The target is RelE, an addiction module toxin from Pseudomonadota. The site runs along its N-terminal strand and the two helices that follow, where a strip of hydrophobic side chains is bordered by charged ones, many of them arginines.

Target sequence: MRVSFNPEALAEAEEATRWYRDNGGSSPSRAFTQELRRVVLLASEQPGIGNAGLHGTVRLYFKRFPYTLVFRIQGESVRVIAIAHQSRRPGYWVERR

Starting design, a 76-residue minibinder: MKDFDISVDRLPKILEAEADIVHDAEEAKRRSGLSDEEFDAVHDRYVREAARAFAEEDPEAGRLYLRIADYFKARQ

The predicted pose of the binder on its target:
């Protein structure tokens, strides 16, 4: 299964992973990346399960982390628009394609 | 405006590898005060690793190494 990341969304995933690595070590960093993988896979396998969002996006919440996956379905691929931390302004990503 | 295509199964490994490399470099910089020359040397190393990965037809690794190289690029 292929995942396509908007460059800013990939940077957000990298920043979060690094933050957990720096502040919690390898264990919480790995937990975050595994949860990201799980949520992305869920989006690709069950796109109807997420919450409808702005601008044709769908949202899925991370279970143990304060993040939301914002994505669109493009054919058989998931296009990730944002890995949004709950502290960010709602909709800050709306200009991302 | 080019998205990054990435395999779902490879996503954790790529992100974790990047985070580990950057963490270790930042820690070394904090402890020893890495010079711009040392940062350029790390940059050049990862550019070469990217070239090798593309030559081995592993474009996901190649893109990862270029992203790591960009972190160490001296501000111009």
């Amino acid at each position: 299964m292929r995942v396509s990341f908007n460059p800013e969304a990939l940077a957000e995933a990298e920043e979060a992973t690094r933050w957990y690595r720096d502040n919690g070590g390898s264990s919480p960093s790995r937990a975050f990346t595994q949860e990201l993988r799980r949520v992305v896979l869920l989006a690709s396998e069950q796109p109807g399960i997420g919450n409808a969002g702005l601008h044709g996006t769908v949202r899925l919440y991370f279970k143990r982390f304060p993040y939301t996956l914002v994505f669109r379905i493009q054919g058989e691929s998931v296009r990730v628009i944002a890995i949004a931390h709950q502290s960010r302004r709602p909709g800050y990503w709306v200009e991302r394609r | 405006m080019k998205d990054f295509d990435i395999s779902v199964d490879r996503l954790p490994k790529i992100l974790e590898a990047e985070a580990d490399i950057v963490h270790d470099a930042e820690e070394a910089k904090r402890r020893s005060g890495l010079s711009d020359e040392e940062f350029d040397a790390v940059h050049d190393r990862y550019v070469r690793e990217a070239a090798r990965a593309f030559a081995e037809e592993d474009p996901e690794a190649g893109r990862l190494y270029l992203r790591i190289a960009d972190y160490f690029k001296a501000r111009q």

Every structure and every change in binding described here is computed, not measured.

A short binder strand pairs with the target's strand, while the binder's first helix lies across the target's helices and its third helix reaches the edge of the site. Each variant makes several replacements in the binder and is compared with the parent sequence, meaning the best design so far. Only an improvement becomes the next parent.

Together, V8Y, L11W and V22E are predicted to reduce affinity for the target. In the parent's first helix, V8 rests against target V3 and L41, L11 against target F5 and L36, and V22 against target R18. The variant has no reliable placement on RelE. Large rings may overcrowd the hydrophobic patch, though the glutamate could also contribute.

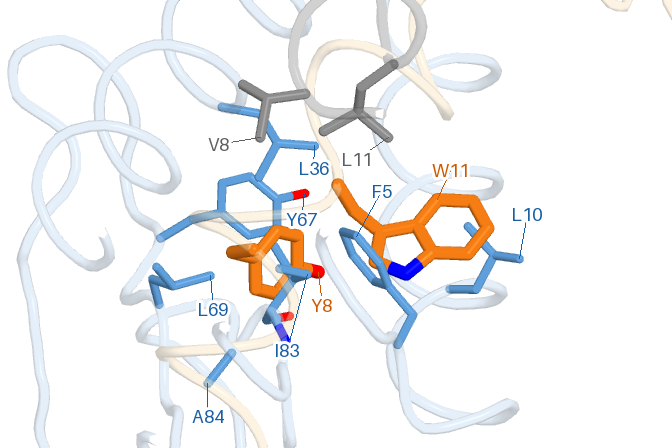
Binder L11W and V8Y overlaid on the parent's pose, with old side chains in gray, new ones in orange, and target residues including F5, L10 and L36 in blue. The close-ups each come from a single predicted structure, whose polar contacts are dashed; a bond that most other predictions lack is treated as absent in the text.

For D9Y, D24E and E60Q, the computed verdict is worse binding. Binder D9, in the first helix, forms a salt bridge with target R37, whereas binder D24 only grazes target R21 and binder E60 has no lasting partner. The new arrangement is uncertain, but losing the charge at position 9 is a plausible cost.

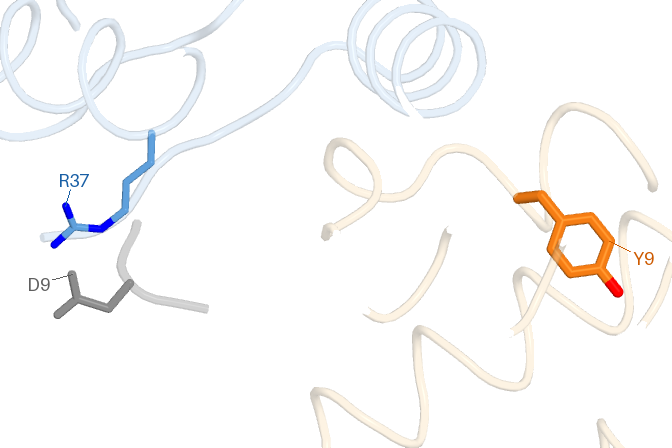
Binder D9Y beside target R37, overlaid on the parent's pose.

In the D3Q, F4Y and L11K variant, the modelled association is weaker than in the parent sequence. The binder's loop residue D3 normally pairs with target R79, and its strand residue F4 lies against target P7 and L10. No dependable complex emerges. Glutamine cannot keep the salt bridge, and lysine would bring a charge into the hydrophobic surroundings of binder L11.

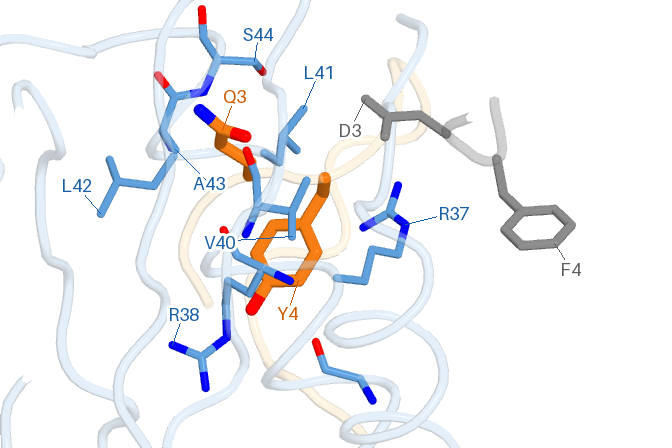
Binder F4Y and D3Q overlaid on the parent's pose, with target residues including Q34, R37 and L41.

With D3Y, F4T and R67Y, binding is expected to stay about level with the parent. Binder Y3 trades the salt bridge for contact with target S4, F5, N6 and R79, plus a hydrogen bond to the backbone of target R97. Binder T4 keeps the backbone hydrogen bond to target F5, which needs no particular side chain. In the third helix, Y67 gives up the arginine's contacts with target L10 and E14. Gains and losses may cancel, and the parent stays.

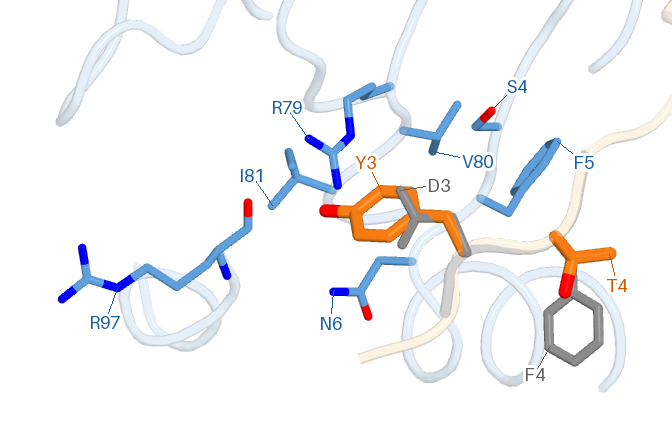
Binder D3Y and F4T with target residues including S4, F5, N6, R79 and R97.

In this model, D3T, V8W, L11Y and E16A appear to leave the binder worse at binding. The parent's E16, in the first helix, makes a salt bridge with target R30 and a hydrogen bond with target T33, and alanine's side chain can do neither. Rings at binder positions 8 and 11 may again be too bulky, although the variant's position is too uncertain to tell.

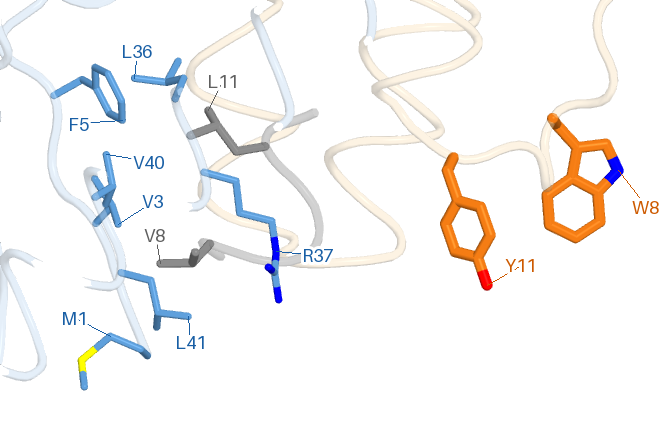
Binder V8W and L11Y overlaid on the parent's pose, with target residues including V3, F5, L36 and L41.

In the E16Q, A19D, H23Y and A51R variant, predicted recognition of the target is poorer. Binder A19 sits against target T17, and binder H23 hydrogen bonds to target R21 and D22, while A51 in the binder's second helix makes no regular contact. The new contacts are unresolved, but pressing a carboxylate into the space of a methyl group could be costly.

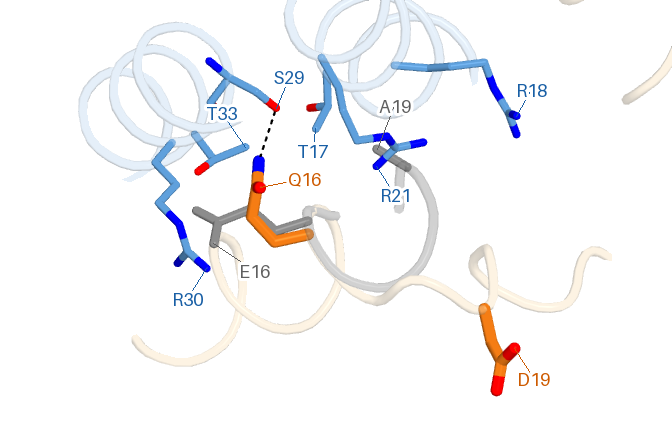
Binder E16Q and A19D with target residues including T17, R21, R30 and T33.

The replacements F4M, D9E and L15A lower the predicted affinity. Binder L15 lies in the middle of the interface, reaching target A13, E14 and T17 on one helix and T33 on the other. Alanine would probably leave a hollow there. Without a trustworthy structure, that effect cannot be separated from the two milder changes.

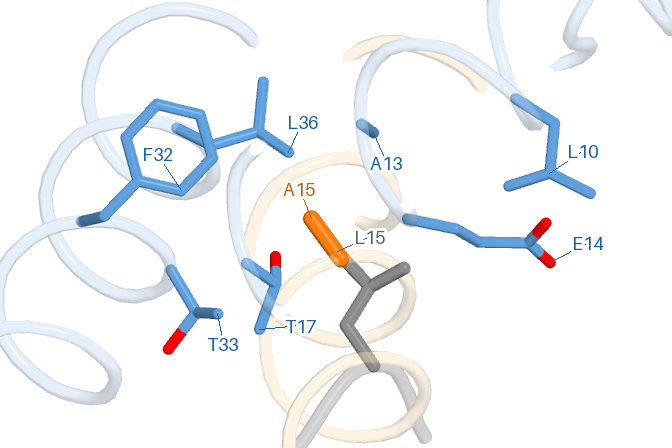
Binder L15A overlaid on the parent's pose, with target residues including A13, E14, T17 and T33.

The verdict on S7T, P12V, A19L and Y71H is that computed binding worsens. Binder S7 and Y71 contribute little direct contact, but binder P12 nestles against target T33, Q34 and R37. The variant finds no clear seat, perhaps because replacing the compact proline and enlarging binder A19 spoil the fit of the first helix.

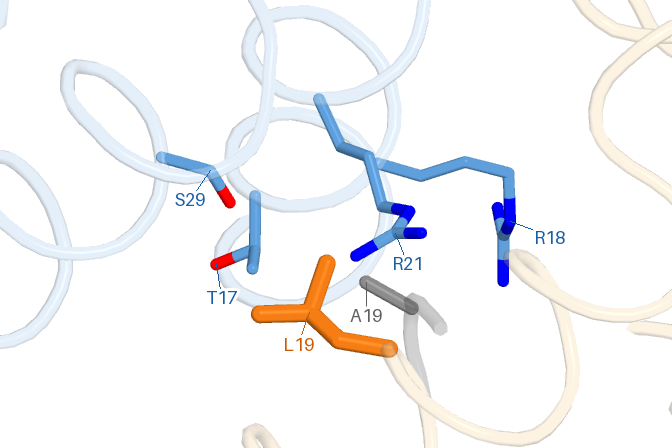
Binder A19L with target T17, R18, R21 and S29.

With F4Y, L15D and A19L, the predicted hold on the target is weaker than the parent's. Tyrosine adds only a hydroxyl to the binder's strand, whereas aspartate puts a charge where binder L15 spans the two target helices. Stripping water from that charge is a likely penalty, though no reliable geometry supports the inference.

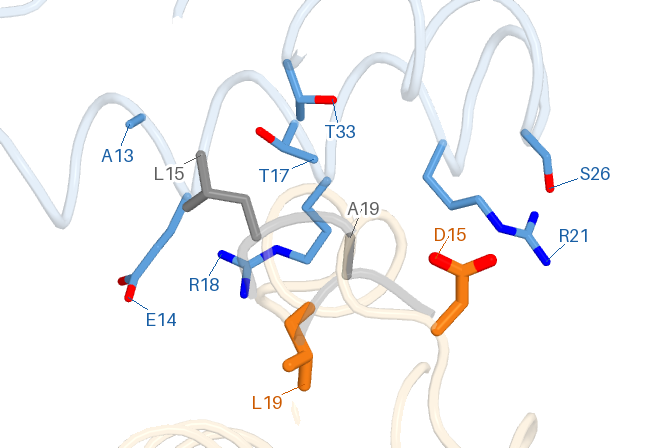
Binder L15D and A19L overlaid on the parent's pose, with target residues including A13, E14, T17 and T33.

Once D5Q, V8Y, E18N and A19L are introduced, binding is expected to decrease. Binder D5 only brushes the target's strand, and binder E18 sits near the like-charged target E14. Asparagine should ease that repulsion, but added bulk at binder positions 8 and 19 may outweigh any relief. How this variant would dock is unclear.

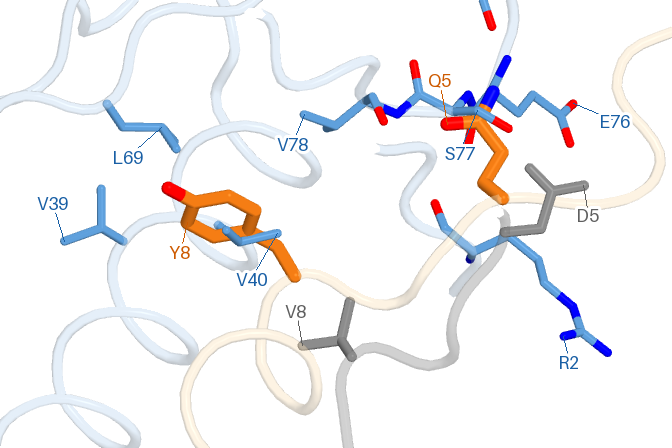
Binder V8Y and D5Q overlaid on the parent's pose, with target residues including R2, V40 and V78.

K2Y, F4Y, L11Y and E60D appear, in the model, to make a poorer binder. The binder's K2 and E60 have little to do with the target in the parent. Suspicion falls more naturally on binder position 11, where a polar-tipped ring would have to fit against target F5 and L36, but the complex is too uncertain to confirm it.

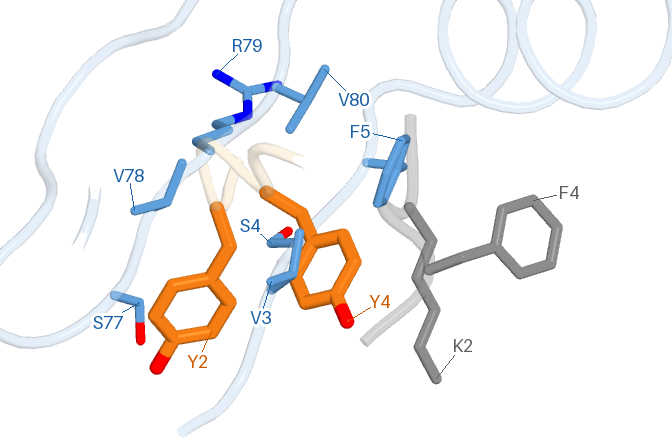
Binder F4Y and K2Y overlaid on the parent's pose, with target residues including V3, S4, F5 and R79.

In the D9T, E18L, H23N and R67K variant, computed recognition falls below the parent's. Threonine cannot form the salt bridge to target R37, and asparagine may not reach target R21 and D22 as histidine does. Lysine keeps a positive charge available for target E14. With no settled binding mode, these remain chemical expectations.

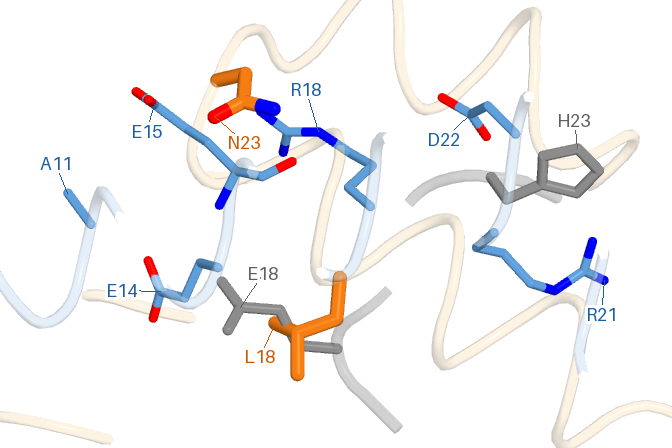
Binder H23N and E18L overlaid on the parent's pose, with target residues including E14, R18, R21 and D22.

Combining F4T, V8Q, E18S and A19W is predicted to reduce affinity. F4T has already appeared in a neutral variant, so the other changes are likelier causes. Glutamine would face the hydrophobic target V3 and L41, and tryptophan would need far more room beside target T17 than alanine does. The variant cannot be placed with confidence.

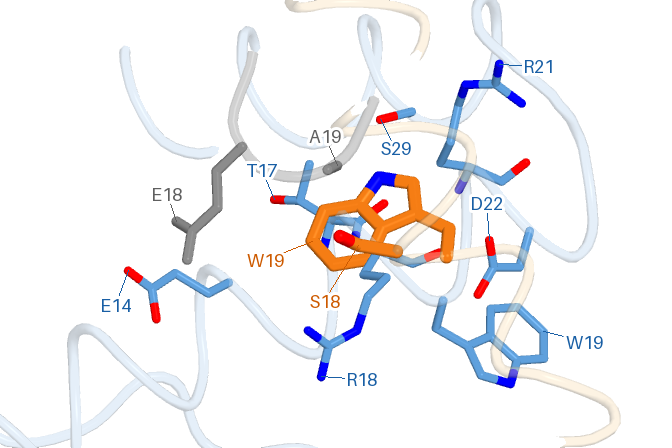
Binder A19W and E18S overlaid on the parent's pose, with target residues including E14, T17, R18 and R21.

For D3W, L11A and E18K, the modelled verdict is worse binding. Lysine might complement target E14, but tryptophan forfeits the salt bridge to target R79, and alanine offers much less surface to target F5 and L36. The bound structure is again uncertain. Larger, smaller and charged residues at binder position 11 have now all accompanied setbacks, suggesting that leucine fits well.

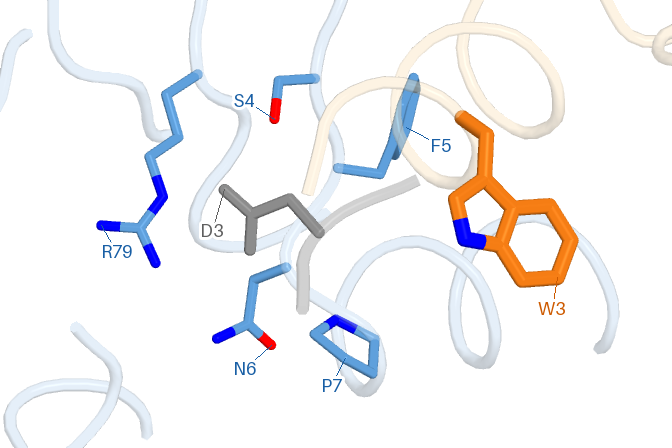
Binder D3W overlaid on the parent's pose, with target S4, F5, N6, P7 and R79.

In the F4Y, E26K and Y71D variant, the predicted association is stronger than in the parent sequence. Binder Y4 preserves the backbone hydrogen bond to target F5 and still lies against target P7 and L10. In the first helix, K26 forms a salt bridge with target D22 where glutamate had no steady partner, a plausible source of the gain. Binder D71 drops a glancing contact with target R18.

Elsewhere, binder M1 meets target P7, binder D5 gains a backbone hydrogen bond with target R2, and binder E18 pairs with target R18. The salt bridges from binder E16 to target R30 and from binder R67 to target E14 disappear. No single replacement can claim the credit, and all three pass into the new parent.

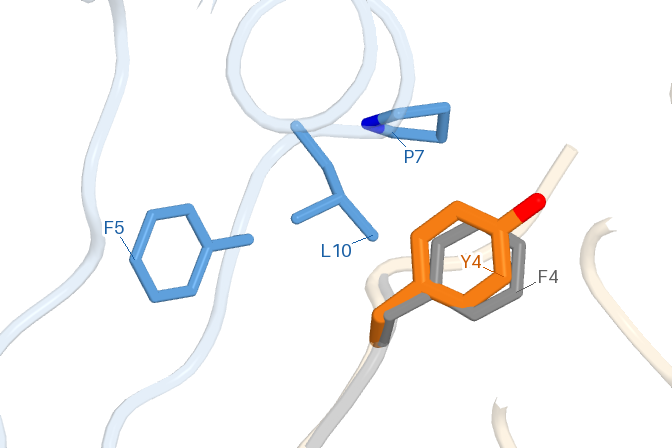
Binder F4Y with target F5, P7 and L10.

With M1F, D3I, D5E and E60D, binding is expected to remain roughly level with this parent. The binder's first residue moves from target P7 to R97. Binder I3 stays against target S4 and R79 but loses aspartate's polar bonds to them. The swaps between acids at binder positions 5 and 60 both preserve links to target R2. The binder's N-terminal loop seems adaptable, but these replacements are not kept.

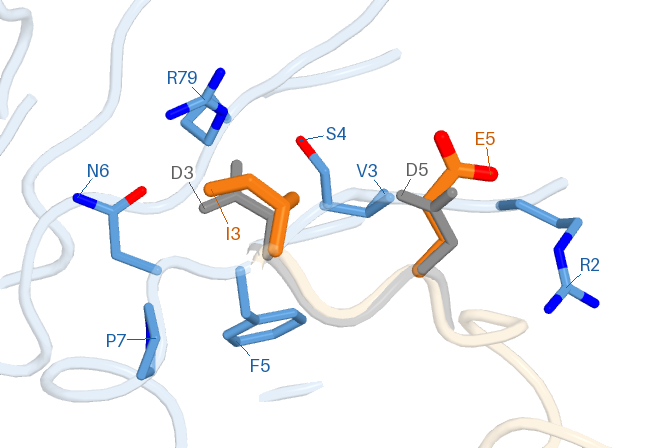
Binder D3I and D5E with target residues including R2, S4, N6 and R79.

In this model, Y4N, D5L, E16N and D20A appear to leave the binder less able to bind. Binder N4 retains the backbone pairing with target F5 but loses the ring's contacts with target P7 and L10. Binder L5 loses the hydrogen bond to target R2, and binder A20 the salt bridge to target R21. Binder N16 hydrogen bonds to target S29 and T33, apparently too little to compensate.

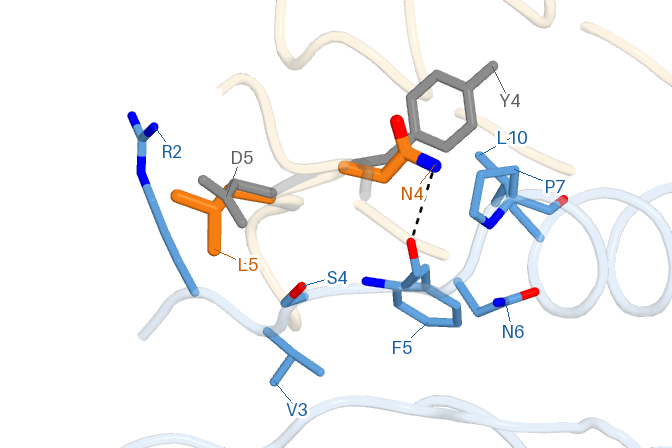
Binder Y4N and D5L with target residues including R2, S4, F5, P7 and L10.

In the E16Q, E18Y, H23F and K26R variant, predicted recognition is greatly improved over the parent. All four sit in the binder's first helix. There, Q16 exchanges a hydrogen bond to target T33 for bonds to target S29 and the backbone of R30. Binder Y18 gives up the salt bridge to target R18 but lays an uncharged ring against target E14, presumably relieving repulsion. Binder F23 loses a hydrogen bond yet stays against target R21, and aromatic faces generally suit arginine. Binder R26 keeps the salt bridge to target D22, despite approaching the positive target R18.

The binder's third helix also gains contact, with F72 meeting target L10 and E14, and its R75 meeting target A11. This broader footprint may help explain the large gain. The four replacements are carried forward together.

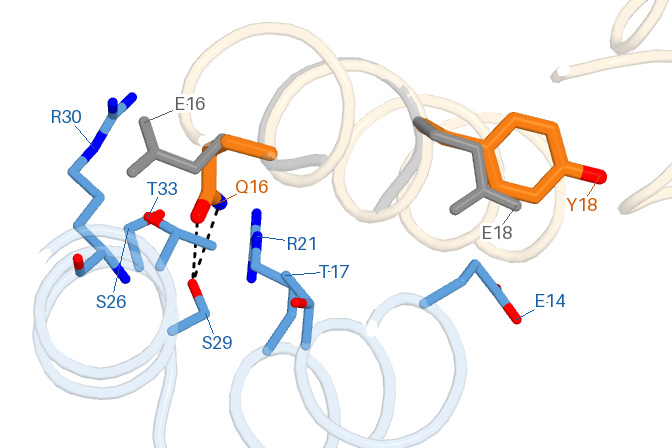
Binder E16Q and E18Y with target residues including E14, S29, R30 and T33.

The set K2R, F23V, D24A and E60R is predicted to be about neutral for affinity. Binder V23 still leans on target R21, so a ring seems optional there, and the other three positions have only marginal contact to begin with. Binder Q16 gains hydrogen bonds to target T33 and the backbone of S29, while backbone bonds to target M1 and R2 are lost. The parent sequence is retained.

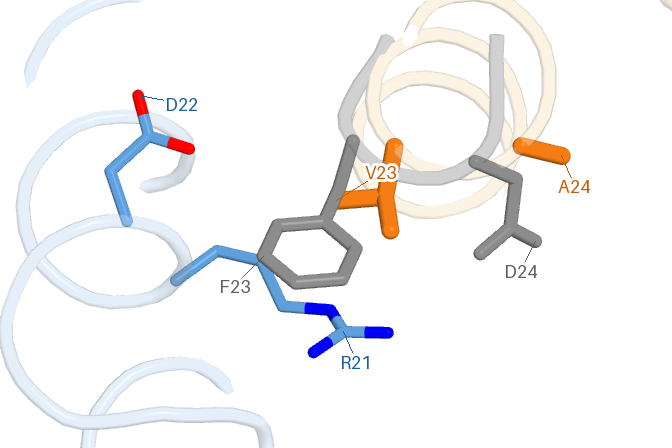
Binder F23V and D24A with target R21 and D22.

The best design overall is therefore the one produced by E16Q, E18Y, H23F and K26R. Relative to the start it carries F4Y, E16Q, E18Y, H23F, E26R and Y71D. Its predicted binding is far better, and its interface is modelled with confidence.

Final sequence: MKDYDISVDRLPKILQAYADIVFDAREAKRRSGLSDEEFDAVHDRYVREAARAFAEEDPEAGRLYLRIADDFKARQ

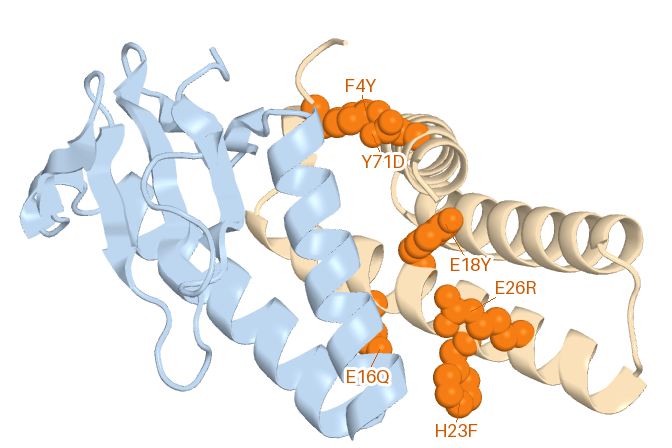
The final complex, with the target in pale blue, the binder in pale orange, and side chains that differ from the start as orange spheres.

What the predictions favor against RelE is a paired strand next to a closely fitted helix. Binder positions 4 and 6 supply backbone hydrogen bonds to target F5 and V3, and an aromatic ring at position 4 also covers target P7 and L10. Along the binder's helix, the favored core is modest in size and nonpolar: V8, L11, P12, L15 and A19. Every variant that alters one of these is predicted to bind worse. Those replacements always come with others, so the lesson is an inference, but it argues against adding bulk or polarity to this core, or trimming its leucines to alanine.

Around the core, the predictions favor acids at binder positions 9 and 20 for target R37 and R21, and a positive side chain at binder position 26 for target D22. The best combination also has a neutral hydrogen bonding residue at binder position 16, tyrosine at 18 instead of an acid facing target E14, and a hydrophobic residue at 23 against target R21. Binder I68, F72 and R75 extend the interface over target L10 and A11. The binder's N-terminal loop offers room to vary, provided the strand pairing, the compact core and the matching charges at its rim are preserved.